The target is a bacterial DUF2283 domain-containing protein, or possibly one domain of it: MGVLNFYYDREADILYFSKGNPYAEQESQEIGNDLVVRLNPKTHEVEGLTILNFSGRFTDINAQPIPITAQMQLAST

The starting binder is an antibody Fv: VH: QVQLQQPGAELVKPGASVKLSCKASGYNLFFIRINWVKQRPGQGLEWIGNIIFLIKKTHYNEKFKNKATLTVDTSSSTAYMQLSSLTSDDSAVYYCANNQDDGSYWGQGTLVTVSA VL: DIVMTQAAPSVPVTPGESVSISCRSSKSLLDSFGDSLLYWFLQRPGQSPQLLIYRASYRASGVPDRFSGSGSGTAFTLRISRVEAEDVGVYYCLQTKKFPYTFGAGTKLELK

Backbone model:
Amino acid sequence: MGVLNFYYDREADILYFSKGNPYAEQESQEIGNDLVVRLNPKTHEVEGLTILNFSGRFTDINAQPIPITAQMQLAST
Amino acid sequence: QVQLQQPGAELVKPGASVKLSCKASGYNLFFIRINWVKQRPGQGLEWIGNIIFLIKKTHYNEKFKNKATLTVDTSSSTAYMQLSSLTSDDSAVYYCANNQDDGSYWGQGTLVTVSA
Amino acid sequence: DIVMTQAAPSVPVTPGESVSISCRSSKSLLDSFGDSLLYWFLQRPGQSPQLLIYRASYRASGVPDRFSGSGSGTAFTLRISRVEAEDVGVYYCLQTKKFPYTFGAGTKLELK
């Protein structure tokens, strides 16, 4: 399983969230609400999420749902 | 520590198209954006648009939306700008640039000359 | 579009003087983190633009400390203390708060 990483581009207000490293063969799909997923080209599993207009979402104090289901496991145990 | 390489000059005829390249090298190239900037001789800087490398999403200045087309080949780390229906008003230096906070990297610029 | 105004098209200067260059935006450039998305570039003759100041007040790596930026919201100043001959060129402000990104018209720093 790949470790989760994030990178924030403050000038453009873009958060990149990825499972492992991005690679060219991944497919991008817009899923609405300025969200773009990166998909494994064979399995179609979600391997990354790009969030546009990231900081503007913080004016809402409620949790911000992302339409992705995940299984999460601590990497080092 | 991104470096951007552009060809030095392009001589083109009115009405033609030209495709300008911007080759990126360095680290973390999937998380860059490439901005394109026009500068006519003796004039100021004008933002054309940008492209987000990872997702290939583009943003255009409305002034250039029917003039410029931005693409990227992620596997070669190269951004492209195609300029269409060239006129003398398109004669300028065109820069590509990556500017992410304190990291600022500009190509040397491509001089496009449109002449009959 | 956010209009960026640099009121002075040129500023003559003697080496060793201090100068200030102004930039105003038609709308607030303040982001959600309390910084303004305002950038200063120097373009020396025959060269590509070079970043001097990011987010209004932060000096870019390798830029001498005689360059400083100040201001917030809609009014910004680049200050150059003890101007040197290598500081000659055109200074541009840029906003990235909203698309389209827009530059000021530039302020040319010239030796007297």

The site spans several target strands and nearby loops. The heavy chain covers a largely nonpolar surface that includes target Tyr7, Ile14, Tyr16, Pro22, Val36 and Thr50, while both chains meet a charged stretch formed by target Asp9, Arg10 and Glu11. Antibody residues are labelled heavy-chain or light-chain and numbered sequentially along each chain.

All structures and binding outcomes here are computed predictions, not measurements. Each variant is compared with the reference, the best design up to that point, and a mutation is carried forward only where stated.

## Variant 1: heavy-chain Gln100

Heavy-chain glutamine 100 to arginine changes a CDR-H3 residue that hydrogen-bonds to target Tyr7 and Asp9 and rests against the latter. The predicted effect is neutral. Arginine only grazes target Tyr7 and Glu11, and light-chain Tyr39 loses its contact with that glutamate. The glutamine's hydrogen bonds appear to contribute little on balance.

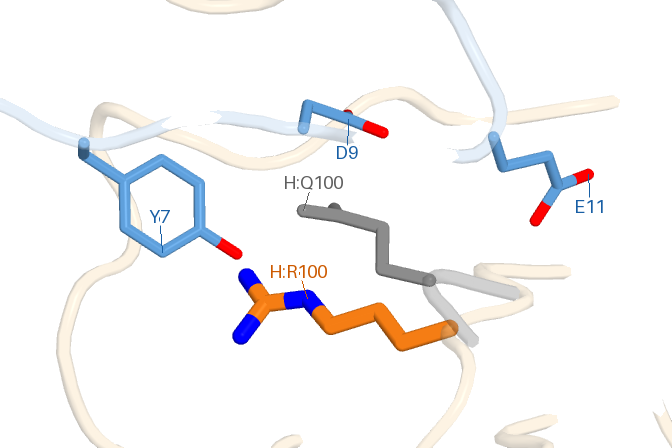
Heavy-chain glutamine 100 (gray, old) to arginine (orange, new), with target Tyr7, Asp9 and Glu11 in blue. Dashes in these pictures mark polar contacts in a single prediction; some don't hold up in repeat predictions, and the text doesn't count them.

## Variant 2: heavy-chain Gln100

Heavy-chain glutamine 100 to asparagine shortens the side chain that reaches target Tyr7 and Asp9. The modelled interface holds steady. Asparagine still hydrogen-bonds to Tyr7 and touches Asp9, but no longer bonds to the aspartate. Light-chain Ser32 also loses its hydrogen bond to target Ser55. Neither missing bond seems essential.

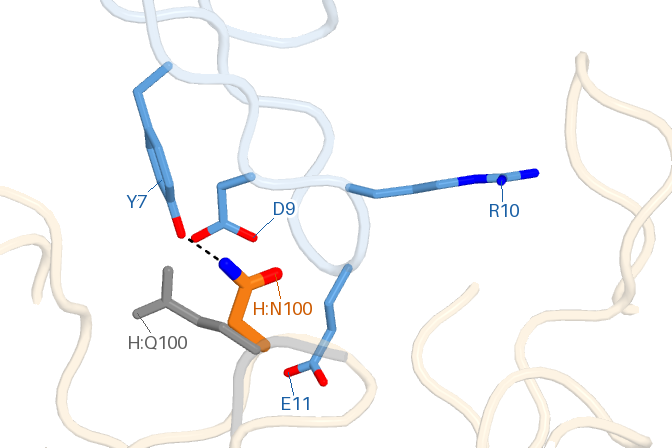
Heavy-chain glutamine 100 to asparagine, beside target Tyr7, Asp9, Arg10 and Glu11.

## Variant 3: light-chain Ser32

In CDR-L1, light-chain serine 32 to lysine replaces a hydrogen-bond partner of target Ser55. Predicted binding is about the same. Lysine lies against target Ser55 and Gly56 without that bond, so the new packing may compensate, or the bond may be worth little.

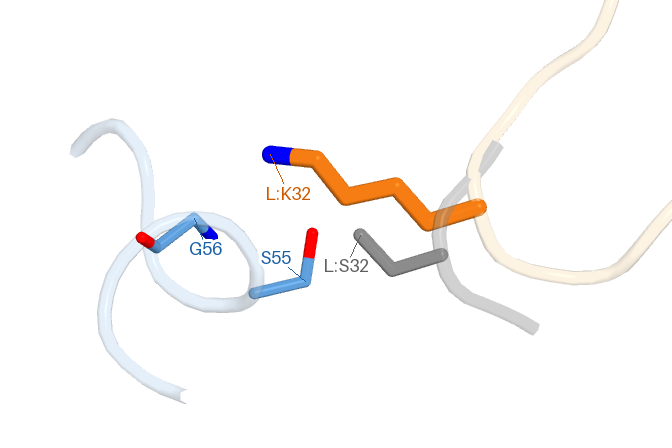
Light-chain serine 32 to lysine, with target Ser55 and Gly56.

## Variant 4: heavy-chain Ile55

Heavy-chain isoleucine 55 to leucine moves the branch point of a CDR-H2 side chain seated on target Val36 and Thr50. The modelled interface deteriorates. Leucine touches the same two residues, so the contacts alone do not explain the loss. Isoleucine branches next to the backbone and may fit this strand surface more closely than its isomer.

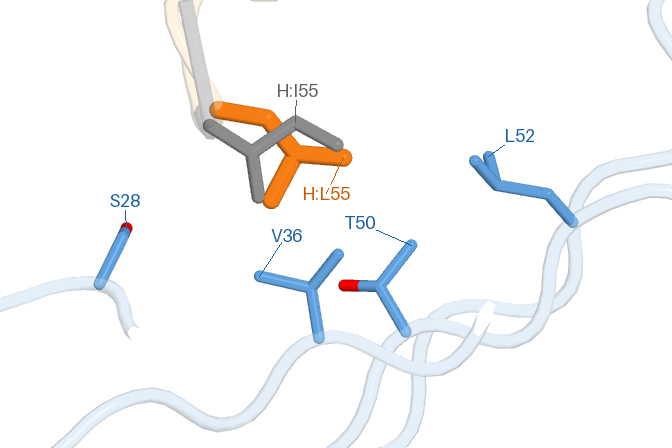
Heavy-chain isoleucine 55 to leucine, among target Ser28, Val36, Thr50 and Leu52.

## Variant 5: heavy-chain Phe30

Heavy-chain phenylalanine 30 to serine replaces a CDR-H1 ring that lies along target loop residues Pro22, Tyr23 and Ala24. The predicted effect is negative. Serine reaches only Pro22, and heavy-chain Ile52 loses contact with target Tyr16. A small polar group probably cannot supply the broad nonpolar cover that the ring gives this loop.

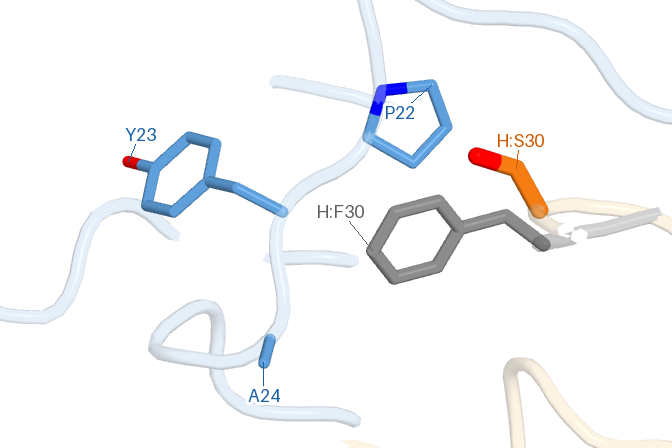
Heavy-chain phenylalanine 30 to serine, beside target Pro22, Tyr23 and Ala24.

## Variant 6: heavy-chain Ile52

Heavy-chain isoleucine 52 to valine trims one carbon from a CDR-H2 residue touching target Ile14 and Tyr16. There is no appreciable change in predicted binding. Valine keeps Ile14 but not Tyr16, and light-chain Tyr39 parts from target Glu11. A branched nonpolar side chain against Ile14 may be all this position needs.

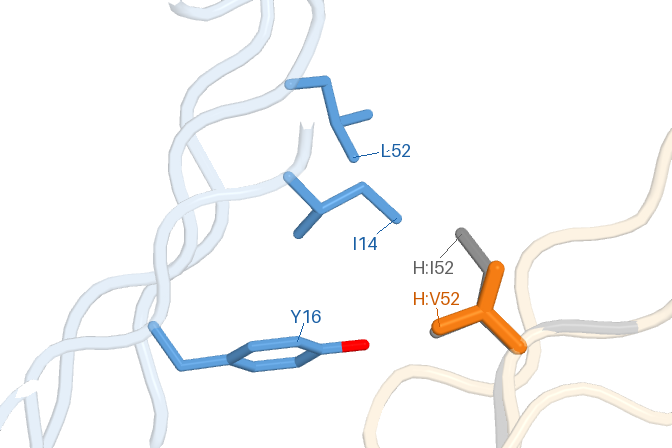
Heavy-chain isoleucine 52 to valine, with target Ile14, Tyr16 and Leu52.

## Variant 7: heavy-chain Phe31

Heavy-chain phenylalanine 31 to leucine puts an aliphatic group where a CDR-H1 ring meets target Tyr7, Tyr16 and Pro22. This mutation has a negative predicted effect. Leucine retains both tyrosines but misses Pro22, and heavy-chain Gln100 loses its contacts with target Tyr7 and Asp9. Aromatic rings pack well against tyrosine and proline, which may be why phenylalanine suits this cluster better.

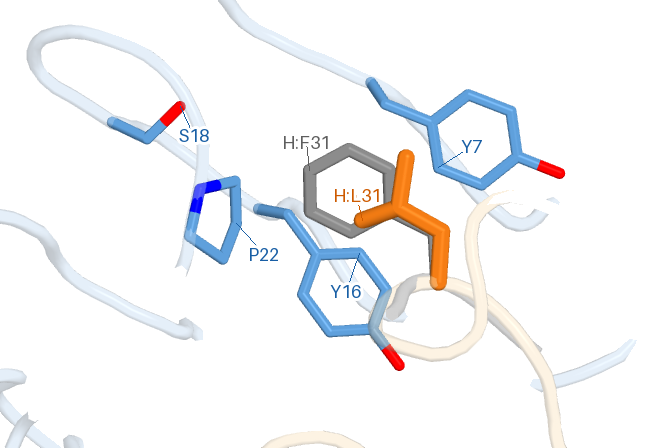
Heavy-chain phenylalanine 31 to leucine, among target Tyr7, Tyr16, Ser18 and Pro22.

## Variant 8: heavy-chain Phe31

Heavy-chain phenylalanine 31 to methionine exchanges the same ring, set against target Tyr7, Tyr16 and Pro22, for a flexible chain. With methionine, the modelled interface deteriorates. Of the three partners, only Tyr7 remains. Heavy-chain Gln100 loses its bond to target Tyr7 and its packing against Asp9, and light-chain Ser32 its bond to target Ser55. Flexibility seems a poor substitute for a flat, rigid face.

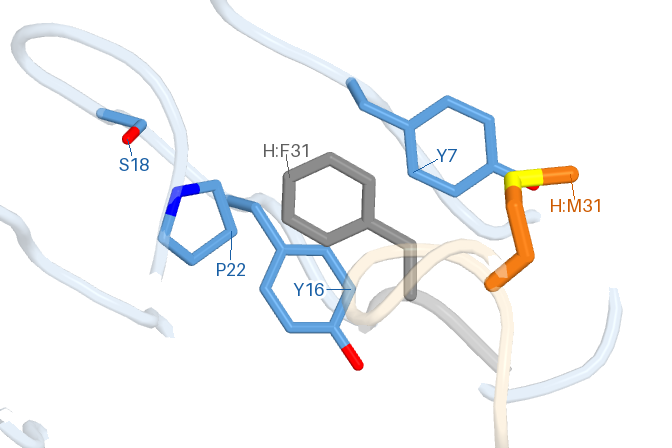
Heavy-chain phenylalanine 31 to methionine, with target Tyr7, Tyr16, Ser18 and Pro22.

## Variant 9: light-chain Asp31

Light-chain aspartate 31 to glycine removes a CDR-L1 side chain that forms a salt bridge with target Arg10. The modelled interface fares about as well as the reference. Glycine makes no consistent target contact, heavy-chain Asp101 now touches Arg10, and heavy-chain Ile52 leaves target Tyr16. The bridge may be dispensable because light-chain Asp35 also pairs with that arginine.

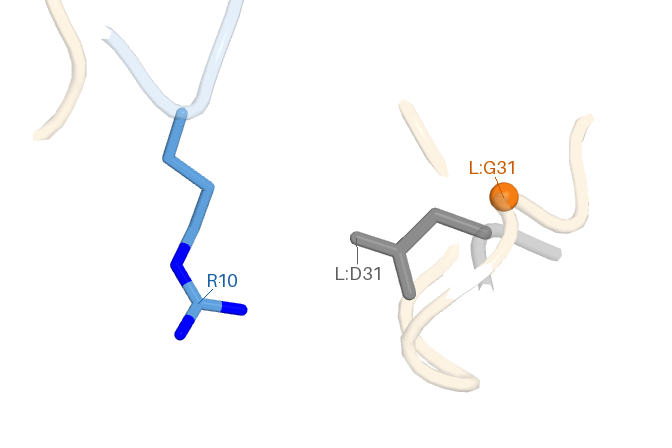
Light-chain aspartate 31 to glycine, near target Arg10.

## Variant 10: heavy-chain Gln100

Heavy-chain glutamine 100 to histidine substitutes a polar ring for the amide bonded to target Tyr7 and Asp9. The predicted effect is negligible. Histidine keeps the hydrogen bond to Tyr7 and gives up Asp9. With arginine and asparagine also tolerated, this position appears undemanding among polar side chains.

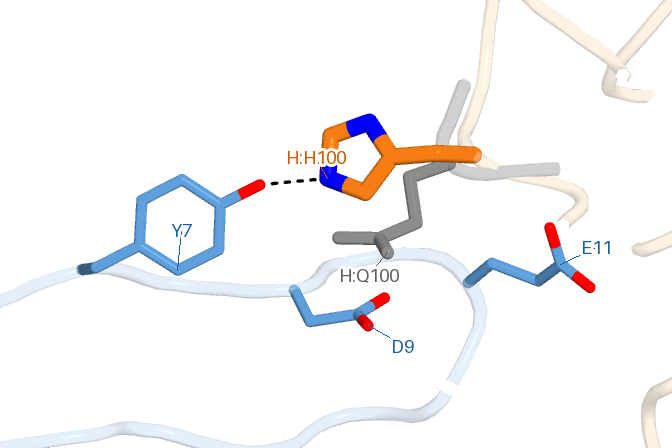
Heavy-chain glutamine 100 to histidine, beside target Tyr7, Asp9 and Glu11.

## Variant 11: heavy-chain Ile55

Heavy-chain isoleucine 55 to methionine places a longer, unbranched chain at the contact with target Val36 and Thr50. The effect on predicted binding is negative. Both contacts persist. Elsewhere, heavy-chain Arg33 gains packing against target Glu11, while heavy-chain Ile52 and Gln100 lose theirs against target Tyr16 and Asp9, respectively. Other variants shed those contacts harmlessly, so a poorer local fit is the likelier cause, as with leucine.

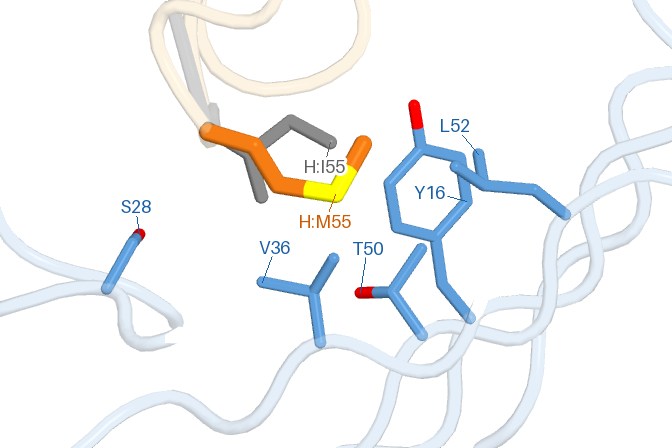
Heavy-chain isoleucine 55 to methionine, among target Tyr16, Ser28, Val36, Thr50 and Leu52.

## Variant 12: heavy-chain Phe31

Heavy-chain phenylalanine 31 to tyrosine adds a hydroxyl to the ring that contacts target Tyr7, Tyr16 and Pro22. The modelled interface improves, and this variant becomes the reference. Tyrosine keeps all three partners and shows no new hydrogen bond, leaving the gain unexplained by contacts. Its hydroxyl may suit the partly polar surroundings while the ring preserves the packing.

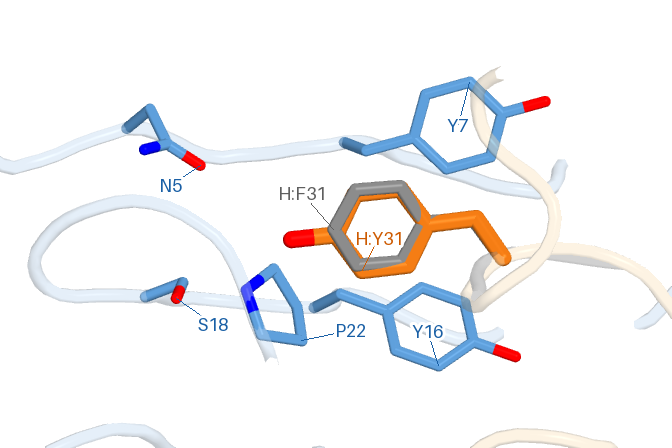
Heavy-chain phenylalanine 31 to tyrosine, with target Asn5, Tyr7, Tyr16, Ser18 and Pro22.

## Variant 13: heavy-chain Ile55

Heavy-chain isoleucine 55 to serine makes the residue over target Val36 and Thr50 small and polar. The predicted effect is strongly negative. Serine touches Val36 but not Thr50, and a new backbone hydrogen bond from heavy-chain Leu54 to target Ser28 does not make up the difference. Taken with leucine and methionine, this suggests that the position needs both nonpolar bulk and a particular shape.

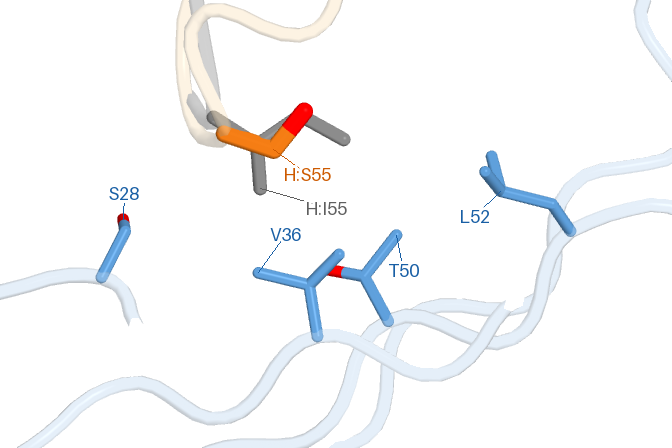
Heavy-chain isoleucine 55 to serine, beside target Ser28, Val36, Thr50 and Leu52.

## Variant 14: heavy-chain Tyr31

Heavy-chain tyrosine 31 to valine sets a short, branched group in place of the ring spanning target Tyr7, Tyr16 and Pro22. The modelled interface deteriorates sharply. Valine reaches the tyrosines but not Pro22, and heavy-chain Gln100 loses its hydrogen bond to target Tyr7. Every nonaromatic residue tried here misses the proline, suggesting that it takes a ring to span the cluster.

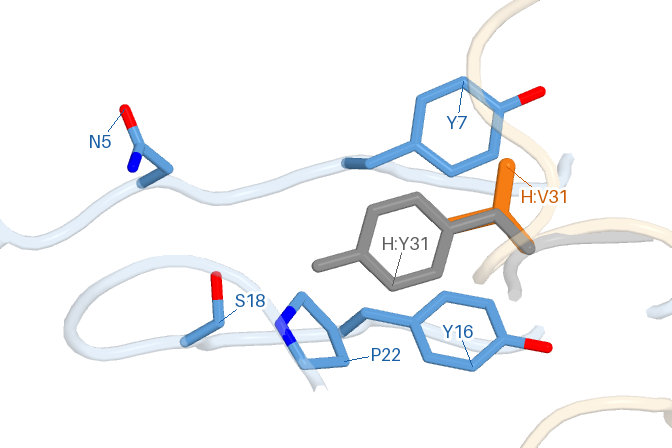
Heavy-chain tyrosine 31 to valine, among target Asn5, Tyr7, Tyr16, Ser18 and Pro22.

## Variant 15: light-chain Phe33

Light-chain phenylalanine 33 to leucine replaces a CDR-L1 ring resting on target Tyr8, Arg10 and Ser55. Predicted binding is essentially unchanged. Leucine maintains all three contacts, and light-chain Ser32 gains a hydrogen bond to the backbone of target Ser55. Here nonpolar bulk seems sufficient without aromatic character.

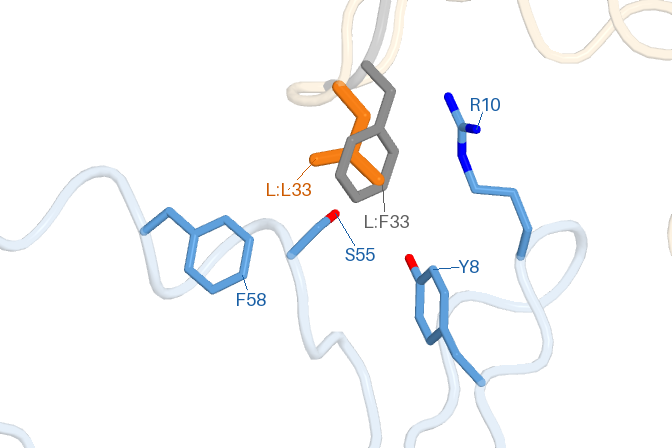
Light-chain phenylalanine 33 to leucine, with target Tyr8, Arg10, Ser55 and Phe58.

## Variant 16: heavy-chain Asn99

Heavy-chain asparagine 99 to phenylalanine enlarges a CDR-H3 residue that only brushes target Glu11. Overall, the predicted effect is neutral. The ring also makes little contact with the glutamate, which gains hydrogen bonds from light-chain Tyr39 and Thr96 but loses its salt bridge with heavy-chain Arg33. Heavy-chain Gln100 no longer bonds to target Tyr7. These gains and losses may roughly cancel.

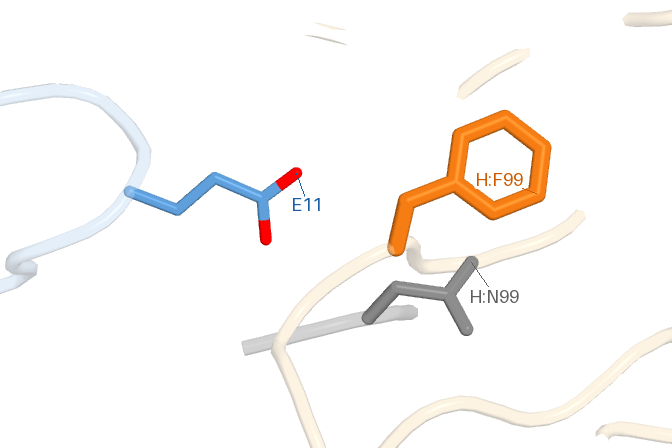
Heavy-chain asparagine 99 to phenylalanine, near target Glu11.

## Variant 17: heavy-chain Asn99

Heavy-chain asparagine 99 to arginine puts a long, positively charged side chain at the same marginal contact with target Glu11. The predicted effect is positive, and the mutation joins heavy-chain Tyr31 in the reference. Arginine lies against the glutamate and forms a salt bridge with it. Light-chain Thr96 gains a hydrogen bond to Glu11, and the negative charge of heavy-chain Asp101 is no longer close by, although heavy-chain Gln100 loses its bond to target Tyr7. Since phenylalanine brings no gain, charge and reach probably matter more than bulk.

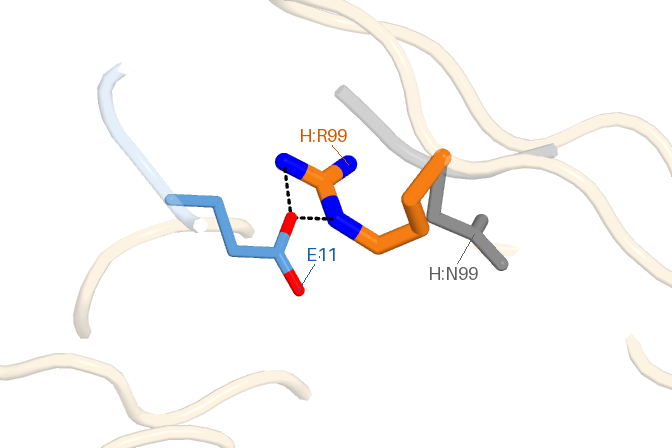
Heavy-chain asparagine 99 to arginine, near target Glu11.

## Variant 18: heavy-chain Ile52

Heavy-chain isoleucine 52 to proline changes a residue that, in the current reference, rests on target Ile14 alone. Here the modelled interface deteriorates. Proline loses Ile14 and only skims target Tyr16, while light-chain Thr96 loses its hydrogen bond to target Glu11. Valine keeps Ile14 and is tolerated, so that contact probably matters, though proline may also distort the CDR-H2 backbone.

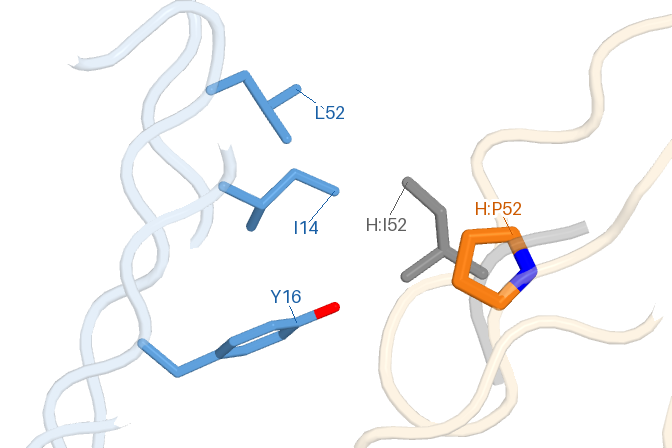
Heavy-chain isoleucine 52 to proline, with target Ile14, Tyr16 and Leu52.

## The final design

The best design is variant 17, which combines heavy-chain phenylalanine 31 to tyrosine with heavy-chain asparagine 99 to arginine. Its predicted binding is far better than that of the starting antibody, and confidence in its modelled interface is moderate.

Its sequence is: VH: QVQLQQPGAELVKPGASVKLSCKASGYNLFYIRINWVKQRPGQGLEWIGNIIFLIKKTHYNEKFKNKATLTVDTSSSTAYMQLSSLTSDDSAVYYCANRQDDGSYWGQGTLVTVSA VL: DIVMTQAAPSVPVTPGESVSISCRSSKSLLDSFGDSLLYWFLQRPGQSPQLLIYRASYRASGVPDRFSGSGSGTAFTLRISRVEAEDVGVYYCLQTKKFPYTFGAGTKLELK

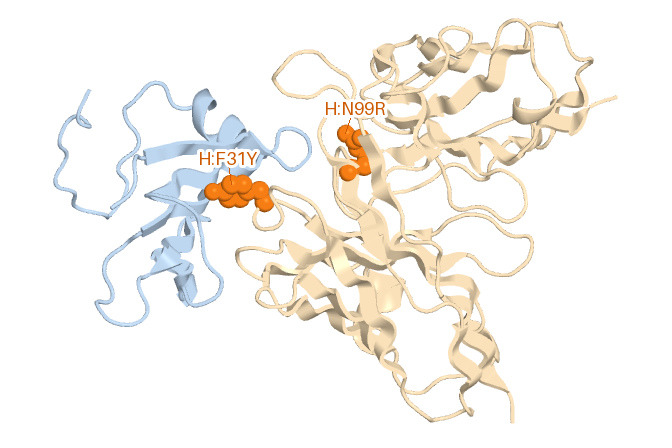
The final complex, with the target pale blue, the antibody pale orange, and heavy-chain Tyr31 and Arg99 as orange spheres.

## What the target asks of a binder

On the nonpolar surface, the predictions favor closely fitted heavy-chain side chains. Position 31 does best with an aromatic ring, preferably tyrosine, against target Tyr7, Tyr16 and Pro22, while heavy-chain Phe30 covers the target loop from Pro22 to Ala24. Isoleucine is preferred at heavy-chain position 55, over target Val36 and Thr50, and either isoleucine or valine serves at heavy-chain position 52, against target Ile14. Heavy-chain Leu54 and Lys57 add packing, but their importance is untested.

At the charged stretch, the predictions favor complementary charge, most clearly heavy-chain Arg99 against target Glu11. In the final model, heavy-chain Arg33 also pairs with target Asp9 and Glu11, and light-chain Asp35 with target Arg10, though neither is varied. Heavy-chain position 100 and light-chain positions 31 to 33 tolerate the mutations tried, without benefit.

The predictions argue against nonaromatic residues at heavy-chain position 31, serine at heavy-chain positions 30 and 55, and proline at heavy-chain position 52. They also disfavor leucine or methionine in place of heavy-chain Ile55, even though both touch the same target residues.